Q: What is the target?

A: A bacterial phosphohistidine phosphatase, or possibly one domain of it.

Q: And the site?

A: A surface of loops and helices, mixing charged and nonpolar side chains, which a 63-residue minibinder meets with two helices. All structures and binding effects discussed here are computed, not measured.

Q: The target sequence is MVQPSGKTVKTLYLIRHAKSSWAEGGLSDFDRSLNKRGKRDALQMGKRLKALGVTPGVVISSPAKRAITTAQKISDELGYDRGAIVLKEMLYGAVPEETIQITQSIDDGHASAMMFGHNPNMTDLINELSSFQIDNVPTCGVFCGTFDVESWADVRMGAGTQVFFEYPKLMG

The starting binder is QIDWDDISFESLRRYYRAIFKAFRASGGSRAQYSRFYREMDRLFDEFEDYRRRRRRRRRRARR

Backbone model:
Amino acid sequence: MVQPSGKTVKTLYLIRHAKSSWAEGGLSDFDRSLNKRGKRDALQMGKRLKALGVTPGVVISSPAKRAITTAQKISDELGYDRGAIVLKEMLYGAVPEETIQITQSIDDGHASAMMFGHNPNMTDLINELSSFQIDNVPTCGVFCGTFDVESWADVRMGAGTQVFFEYPKLMG
Amino acid sequence: QIDWDDISFESLRRYYRAIFKAFRASGGSRAQYSRFYREMDRLFDEFEDYRRRRRRRRRRARR
């Protein structure tokens, strides 16, 4: 969507994967799945994002099972084809600098992008994109920020504006 | 045993970010990241639970 001042806006959603299971002792971390709470939280977050009017142009995810499963569940609620989710191996083990590089490589035909990944990267990156500050992005936490840029290639640390931050309400 | 009162989320993030940076520089494999993520996710889960429980106890104690 083009801003009234004639500038293009790019919208970025950053999500930490939902809560994972510890019950499957024989699995590698890469293959570790969501637990019951994580599955519930991903479904509910998808519904909440739909109610907020979220319509991602592209969905990008770490290939780790907990991240891609979160992405699939949220995509289902948003009506986004889960088969179109782009996997980026680099997001498994990424630091903010690598994640911003992935962001900068998004096709400019997409006005918005949703990226699923892991802490500490997600918390650190979110704290570096705009004036929004949080000490810990919880599992299934979603940051939404905008950048007044014509191209994804021009997205920079510090240049974002927070639109919202949503996370599951949990009973301890 | 970790003394959770001496720990912050920021210090945990800084510690693991440095580890991941070092791993990337050495050509880290999926298996290496997998070992660190398993330990880190468990620690963060425990600390998140600790912080939530501590906040409840302190709120009740003030009443």

Each mutant is compared with the template, the best design so far. The binder's Tyr37, in helix 2, rests against target Tyr92, Gly93 and His118 and hydrogen-bonds to the Gly93 backbone. Tell me what Tyr37Phe does to affinity.

A: It lowers predicted affinity. The binder shifts, and Phe37 touches only target Gly93. The hydroxyl probably helps anchor this pose.

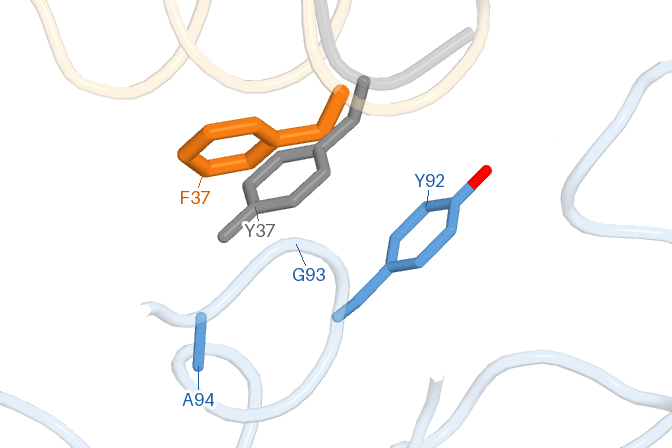
Tyr37Phe near target Tyr92, Gly93 and Ala94, with the old side chain gray, the new orange and target residues blue. In every panel, a dashed line is a polar contact in that particular model; the description keeps to bonds found in a majority of the models.

Q: Binder Ser34, also in helix 2, hydrogen-bonds to the target backbone at Asp29 and Phe30. Does Ser34Val+Tyr37Phe make it stick better?

A: No, predicted binding is worse. Val34 meets target Tyr92 and Phe37 keeps the ring's packing, but neither side chain can hydrogen-bond, which may explain the loss.

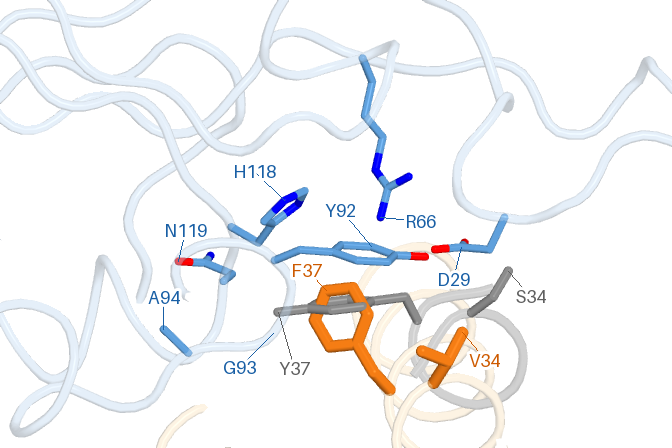
Ser34Val+Tyr37Phe near target Asp29, Tyr92, Gly93 and His118.

Q: Binder Asp45, in helix 2, forms a salt bridge with target Lys19 and a hydrogen bond with Trp22. Does Asp45Glu attach better?

A: No, about as before in the prediction. Glu45 keeps both interactions and leans on target Trp22, so either acid seems to serve.

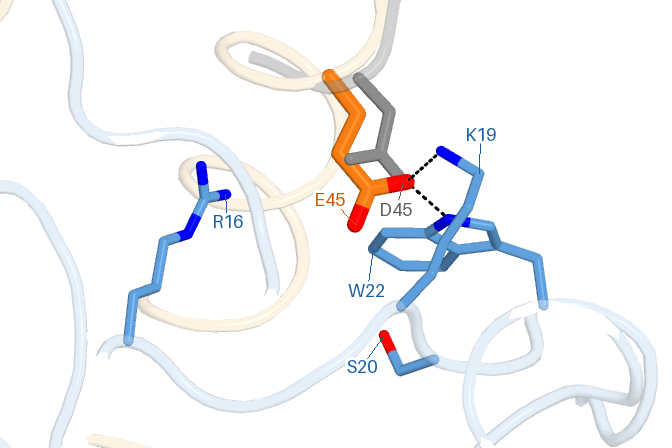
Asp45Glu near target Lys19 and Trp22.

Q: Binder Asp41, a turn earlier, touches target Trp22 and pairs with Arg32 and Arg66, but lies near the like-charged Asp29. Any benefit from Asp41Asn?

A: No predicted benefit, no harm. Asn41 gives up the salt bridges and hydrogen-bonds to target Asp29. Lost attraction and relieved repulsion may cancel.

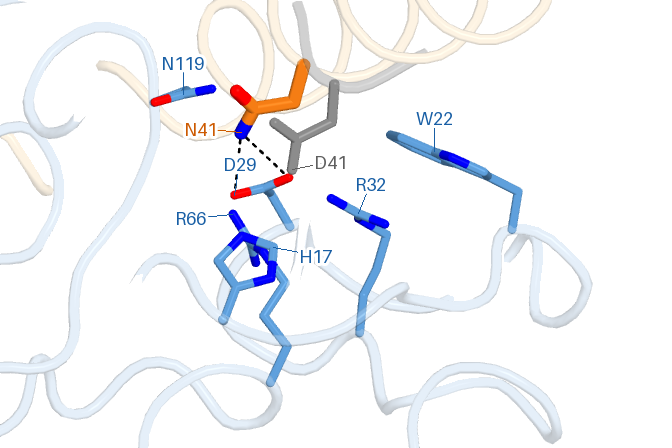
Asp41Asn near target Trp22, Asp29, Arg32 and Arg66.

Q: Binder Arg24, in helix 1, pairs with target Glu98 and bonds to the Met90 and Gly93 backbones. Binder Glu48, in helix 2, engages target Arg16 and Asn136. Is Arg24Pro+Glu48Gly a gain-of-binding mutant?

A: No, it loses much of its predicted binding. Neither new residue holds a contact, and the pose moves. Both also tend to destabilize helices, so either could be responsible.

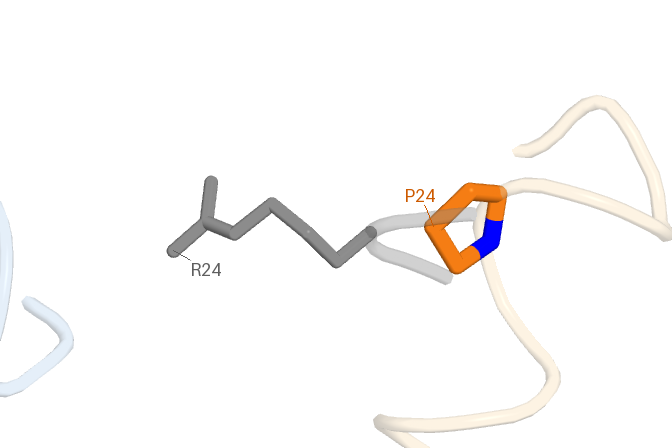
Arg24Pro, with no target residue close enough to draw.

Q: Binder Arg13, in helix 1, lies against target Pro120 and Thr123, pairs with Asp124 and bonds to the Asp135 backbone. True or false: Arg13Glu binds less well than the template.

A: True, far less well by prediction. Glu13 loses those contacts and faces target Asp124, probably turning attraction into repulsion.

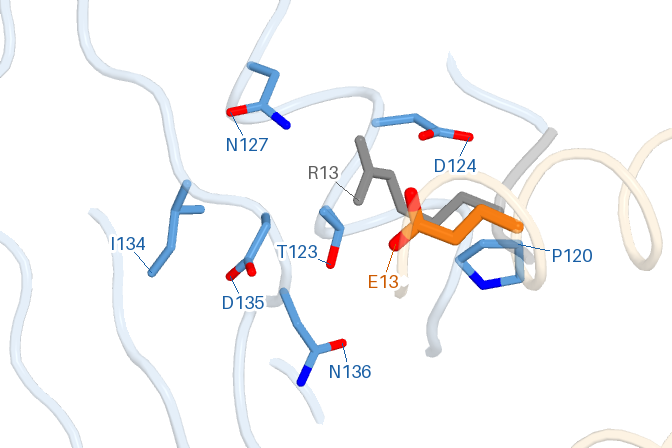
Arg13Glu near target Pro120, Thr123, Asp124 and Asp135.

Q: Binder Arg52, in helix 2, only grazes target Gly172. What does Arg52Ile do to affinity?

A: It lowers it in the model. Ile52 meets target Leu170, while binder Arg24 and Arg30 lose some packing. The contacts offer no clear explanation.

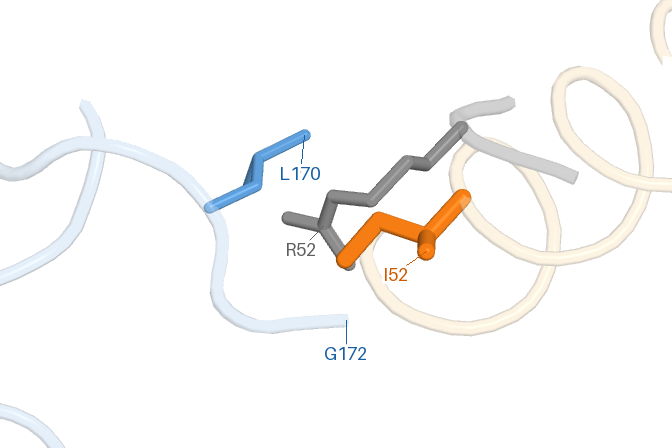
Arg52Ile near target Leu170 and Gly172.

Q: Binder Arg38, in helix 2, touches target Trp22 and Asp29, bonds to the Leu27 backbone and sits near Arg32. Does Arg38Ile stick better?

A: Yes, predicted binding improves, and this becomes the template. Ile38 nestles against target Asp29, Tyr92 and Gly93. The binder resettles, bringing its Tyr16 onto target Asp124 and its Phe20 onto Val95. Replacing a repelled charge with a compact nonpolar group plausibly allows the new fit.

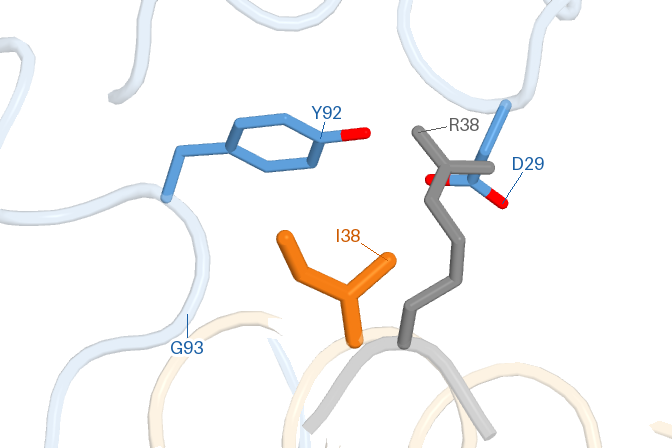
Arg38Ile near target Asp29, Tyr92 and Gly93.

Q: Binder Tyr37 now lies against target Gly93, Val95 and Pro120. Does Tyr37Arg attach better?

A: No, it is predicted to attach far less well. Arg37 keeps that packing and bonds to the target's Gly93 and Ala94 backbones, but binder Tyr16 leaves target Asp124. This largely nonpolar patch may suit a ring better than a charge.

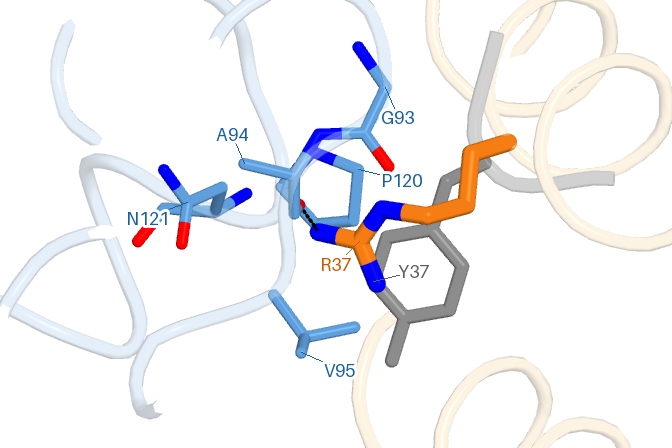
Tyr37Arg near target Gly93, Ala94, Val95 and Pro120.

Q: Binder Tyr16, in helix 1, covers target Pro120 and hydrogen-bonds to Asp124. Binder Asp41 now pairs with target Arg16 and Arg66 and bonds to His17 and His118. Any benefit from Tyr16Trp+Asp41Asn?

A: None, it is a large predicted liability. The pose shifts, Trp16 keeps only target Pro120, and Asn41 makes just glancing contact. Both lose polar partners, so the cost may be shared.

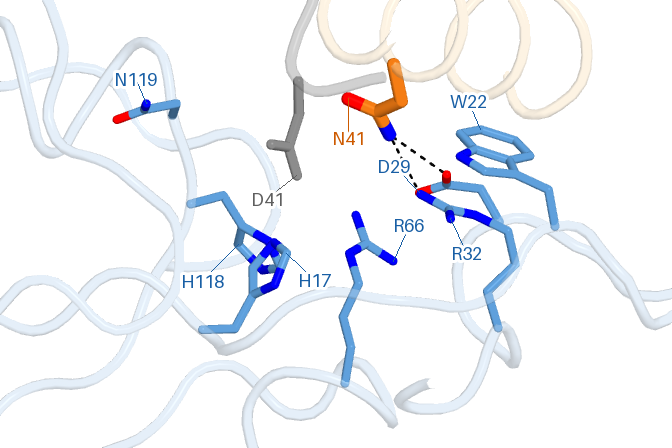
Asp41Asn near target His17, Arg66 and His118.

Q: Does Tyr16Trp+Tyr37Phe, replacing both those interface tyrosines, count as a gain of binding?

A: No, it loses predicted binding. Trp16 spreads over target Val95, Pro96, Pro120 and Asp124 without the hydrogen bond, while Phe37 keeps only Gly93. Binder Tyr33 also leaves target Val95 and Glu98. The larger ring may disturb its neighbours' fit.

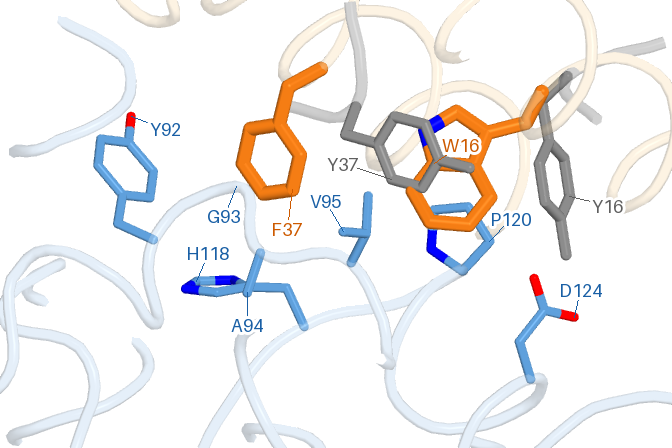
Tyr16Trp+Tyr37Phe near target Gly93, Val95, Pro120 and Asp124.

Q: Binder Phe44, in helix 2, shares target Pro120 with binder Tyr37. True or false: Tyr37Phe+Phe44Ile binds less well than the template.

A: False, it is predicted to bind better and becomes the template. Phe37 retains target Gly93, Val95 and Pro120, and Ile44 retains Pro120. Tyr37 had no hydrogen bond to lose in this pose, but the unchanged contacts do not explain the gain, and neither change can be credited alone.

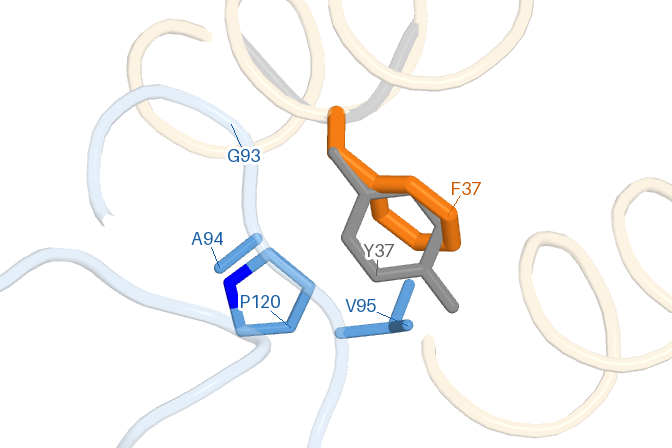
Tyr37Phe near target Gly93, Val95 and Pro120.

Q: Binder Asp41 still engages target His17, His118 and Arg66, while binder Arg62, at the end of helix 2, has no lasting contact. What does Asp41Asn+Arg62Pro do to affinity?

A: It sharply lowers predicted affinity. Asn41 bonds only to the target's Asn119 backbone, and Pro62 stays clear. Losing the charge beside target Arg66 and the histidines is the likelier cause.

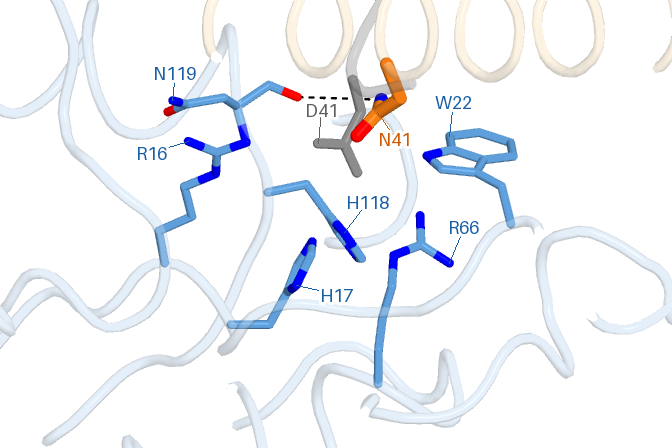
Asp41Asn near target His17, Arg66, His118 and Asn119.

Q: Does Arg62Pro alone, at that noncontacting position, stick better?

A: No, modelled binding stays roughly where it was. Pro62 also makes no steady contact. That points to Asp41Asn as the previous mutant's problem, although the starting pose tolerated it.

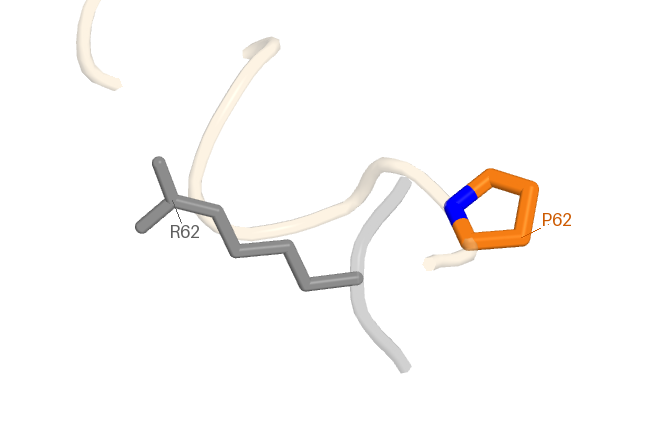
Arg62Pro, with no target residue close enough to draw.

Q: Binder Arg13 now holds target Asp135 by a salt bridge and a backbone hydrogen bond. Does Arg13Pro attach better?

A: No, far less well in the prediction. Pro13 holds nothing, and binder Tyr16 loses target Asp124. Like glutamate, proline cannot pair with the target's acids, and it may also distort helix 1.

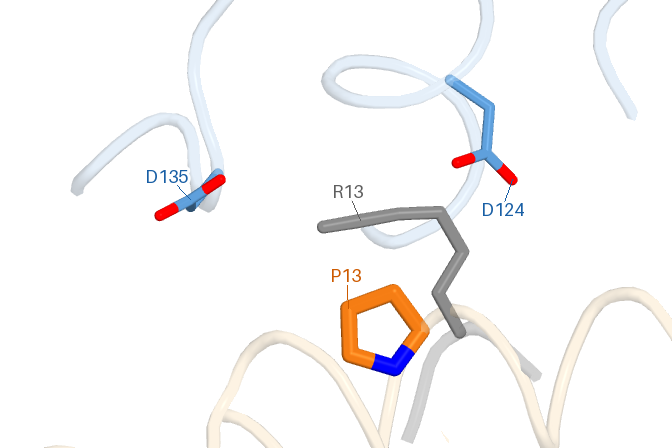
Arg13Pro near target Asp124 and Asp135.

Q: Binder Phe9, in helix 1, rests on target Asp135 and Asn136. Any benefit from Phe9Tyr?

A: No benefit or harm is predicted. Tyr9 keeps the packing and adds a hydrogen bond to target Asn136, while binder Arg13 switches its salt bridge from target Asp135 to Asp124. Either ring appears adequate.

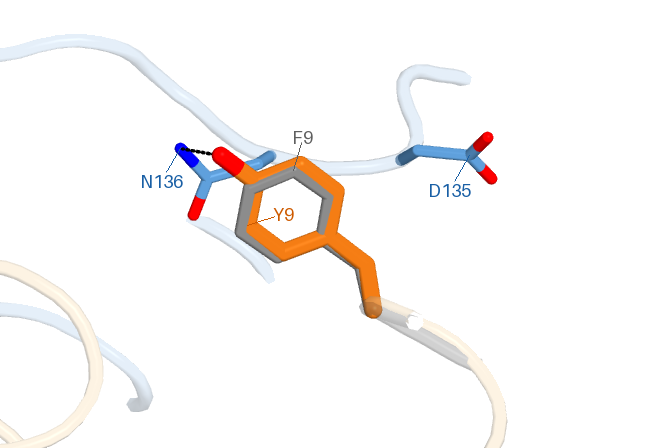
Phe9Tyr near target Asp135 and Asn136.

Q: Binder Glu46, in helix 2, has no stable partner, unlike Asp41 in its histidine and arginine pocket. Should Asp41Asn+Glu46Gln be considered a gain of binding?

A: No, it loses predicted binding. Gln46 stays free, and Asn41 touches target Trp22 and the Asn119 backbone instead of the histidines and Arg66. This again suggests that the pose depends on Asp41.

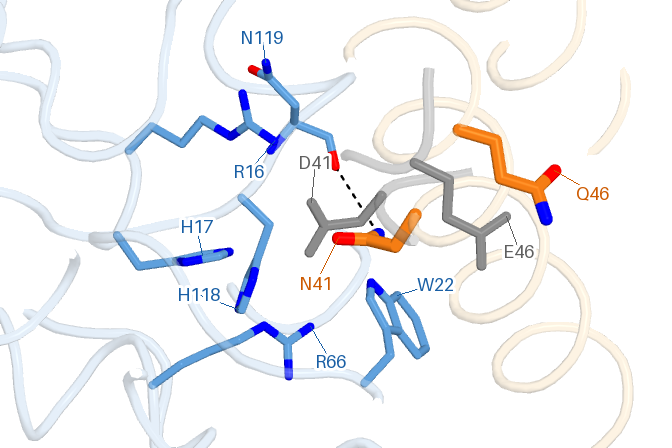
Asp41Asn+Glu46Gln near target His17, Trp22, Arg66, His118 and Asn119.

Q: Binder Tyr16 holds target Pro120 and Asp124, and binder Asp45 holds target Lys19 and Trp22. True or false: Tyr16Lys+Asp45Met binds less well than the template.

A: True, and the predicted loss is large. The binder shifts, Lys16 finds no steady partner, and Met45 merely brushes target Arg16. Losing the ring, the salt bridge or both could account for it.

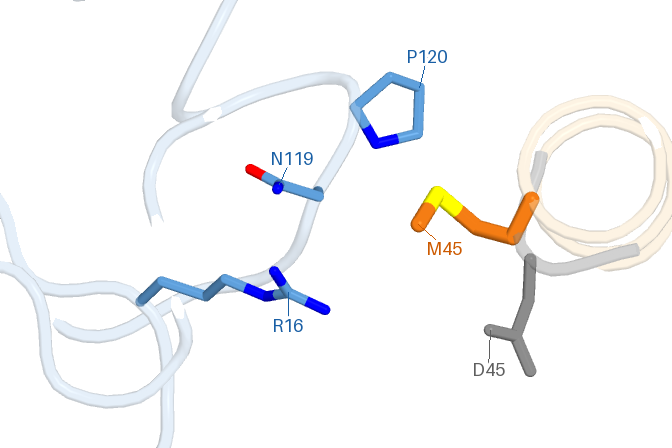
Asp45Met near target Arg16, Asn119 and Pro120.

Q: Binder Tyr33, in helix 2, lies on target Val95 and hydrogen-bonds to Glu98, while binder Phe9 rests on target Asp135 and Asn136. Tell me what Phe9Tyr+Tyr33Pro does to affinity.

A: It greatly lowers computed affinity. Tyr9 keeps its packing, but Pro33 touches only target Tyr92. Since Phe9Tyr alone is neutral, Tyr33Pro is the probable cause, through lost contacts or a strained helix.

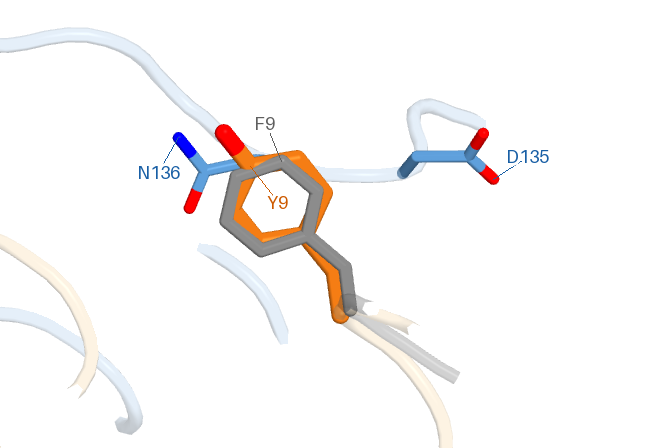
Phe9Tyr near target Asp135 and Asn136.

Q: Which design comes out best?

A: The one carrying Tyr37Phe+Arg38Ile+Phe44Ile. It is predicted to bind far better than the start, with a confidently modelled interface.

Its sequence is QIDWDDISFESLRRYYRAIFKAFRASGGSRAQYSRFFIEMDRLIDEFEDYRRRRRRRRRRARR

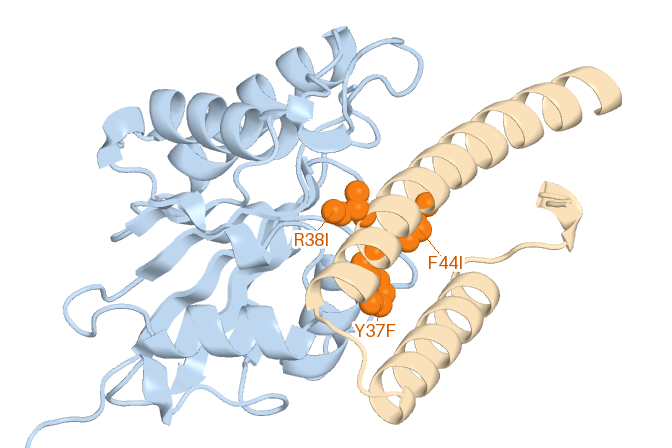
The final complex, with the target pale blue, the binder pale orange and side chains that differ from the start as orange spheres.

Q: So what does this target want from a binder?

A: The predictions favor a nonpolar centre on helix 2: Ile38 against target Tyr92 and Gly93, Phe37 across Gly93, Val95 and Pro120, and Ile44 on Pro120. Phe37 and Ile44 are supported only as a pair, in the pose that follows Arg38Ile.

Around that centre they favor matched polar groups. Binder Asp41 faces target His17, His118 and Arg66, an acid at binder position 45 meets target Lys19, and binder Arg13 meets target Asp124 or Asp135. The binder's Tyr16 and Tyr33 combine packing with hydrogen bonds to target Asp124 and Glu98 respectively, though neither is changed alone. Binder position 9 accepts phenylalanine or tyrosine, and position 62 tolerates even proline.

They disfavor an acid at binder position 13, arginine at 37 or 38, isoleucine at 52, a neutral amide at 41 in the final pose, and proline where the helices meet the target.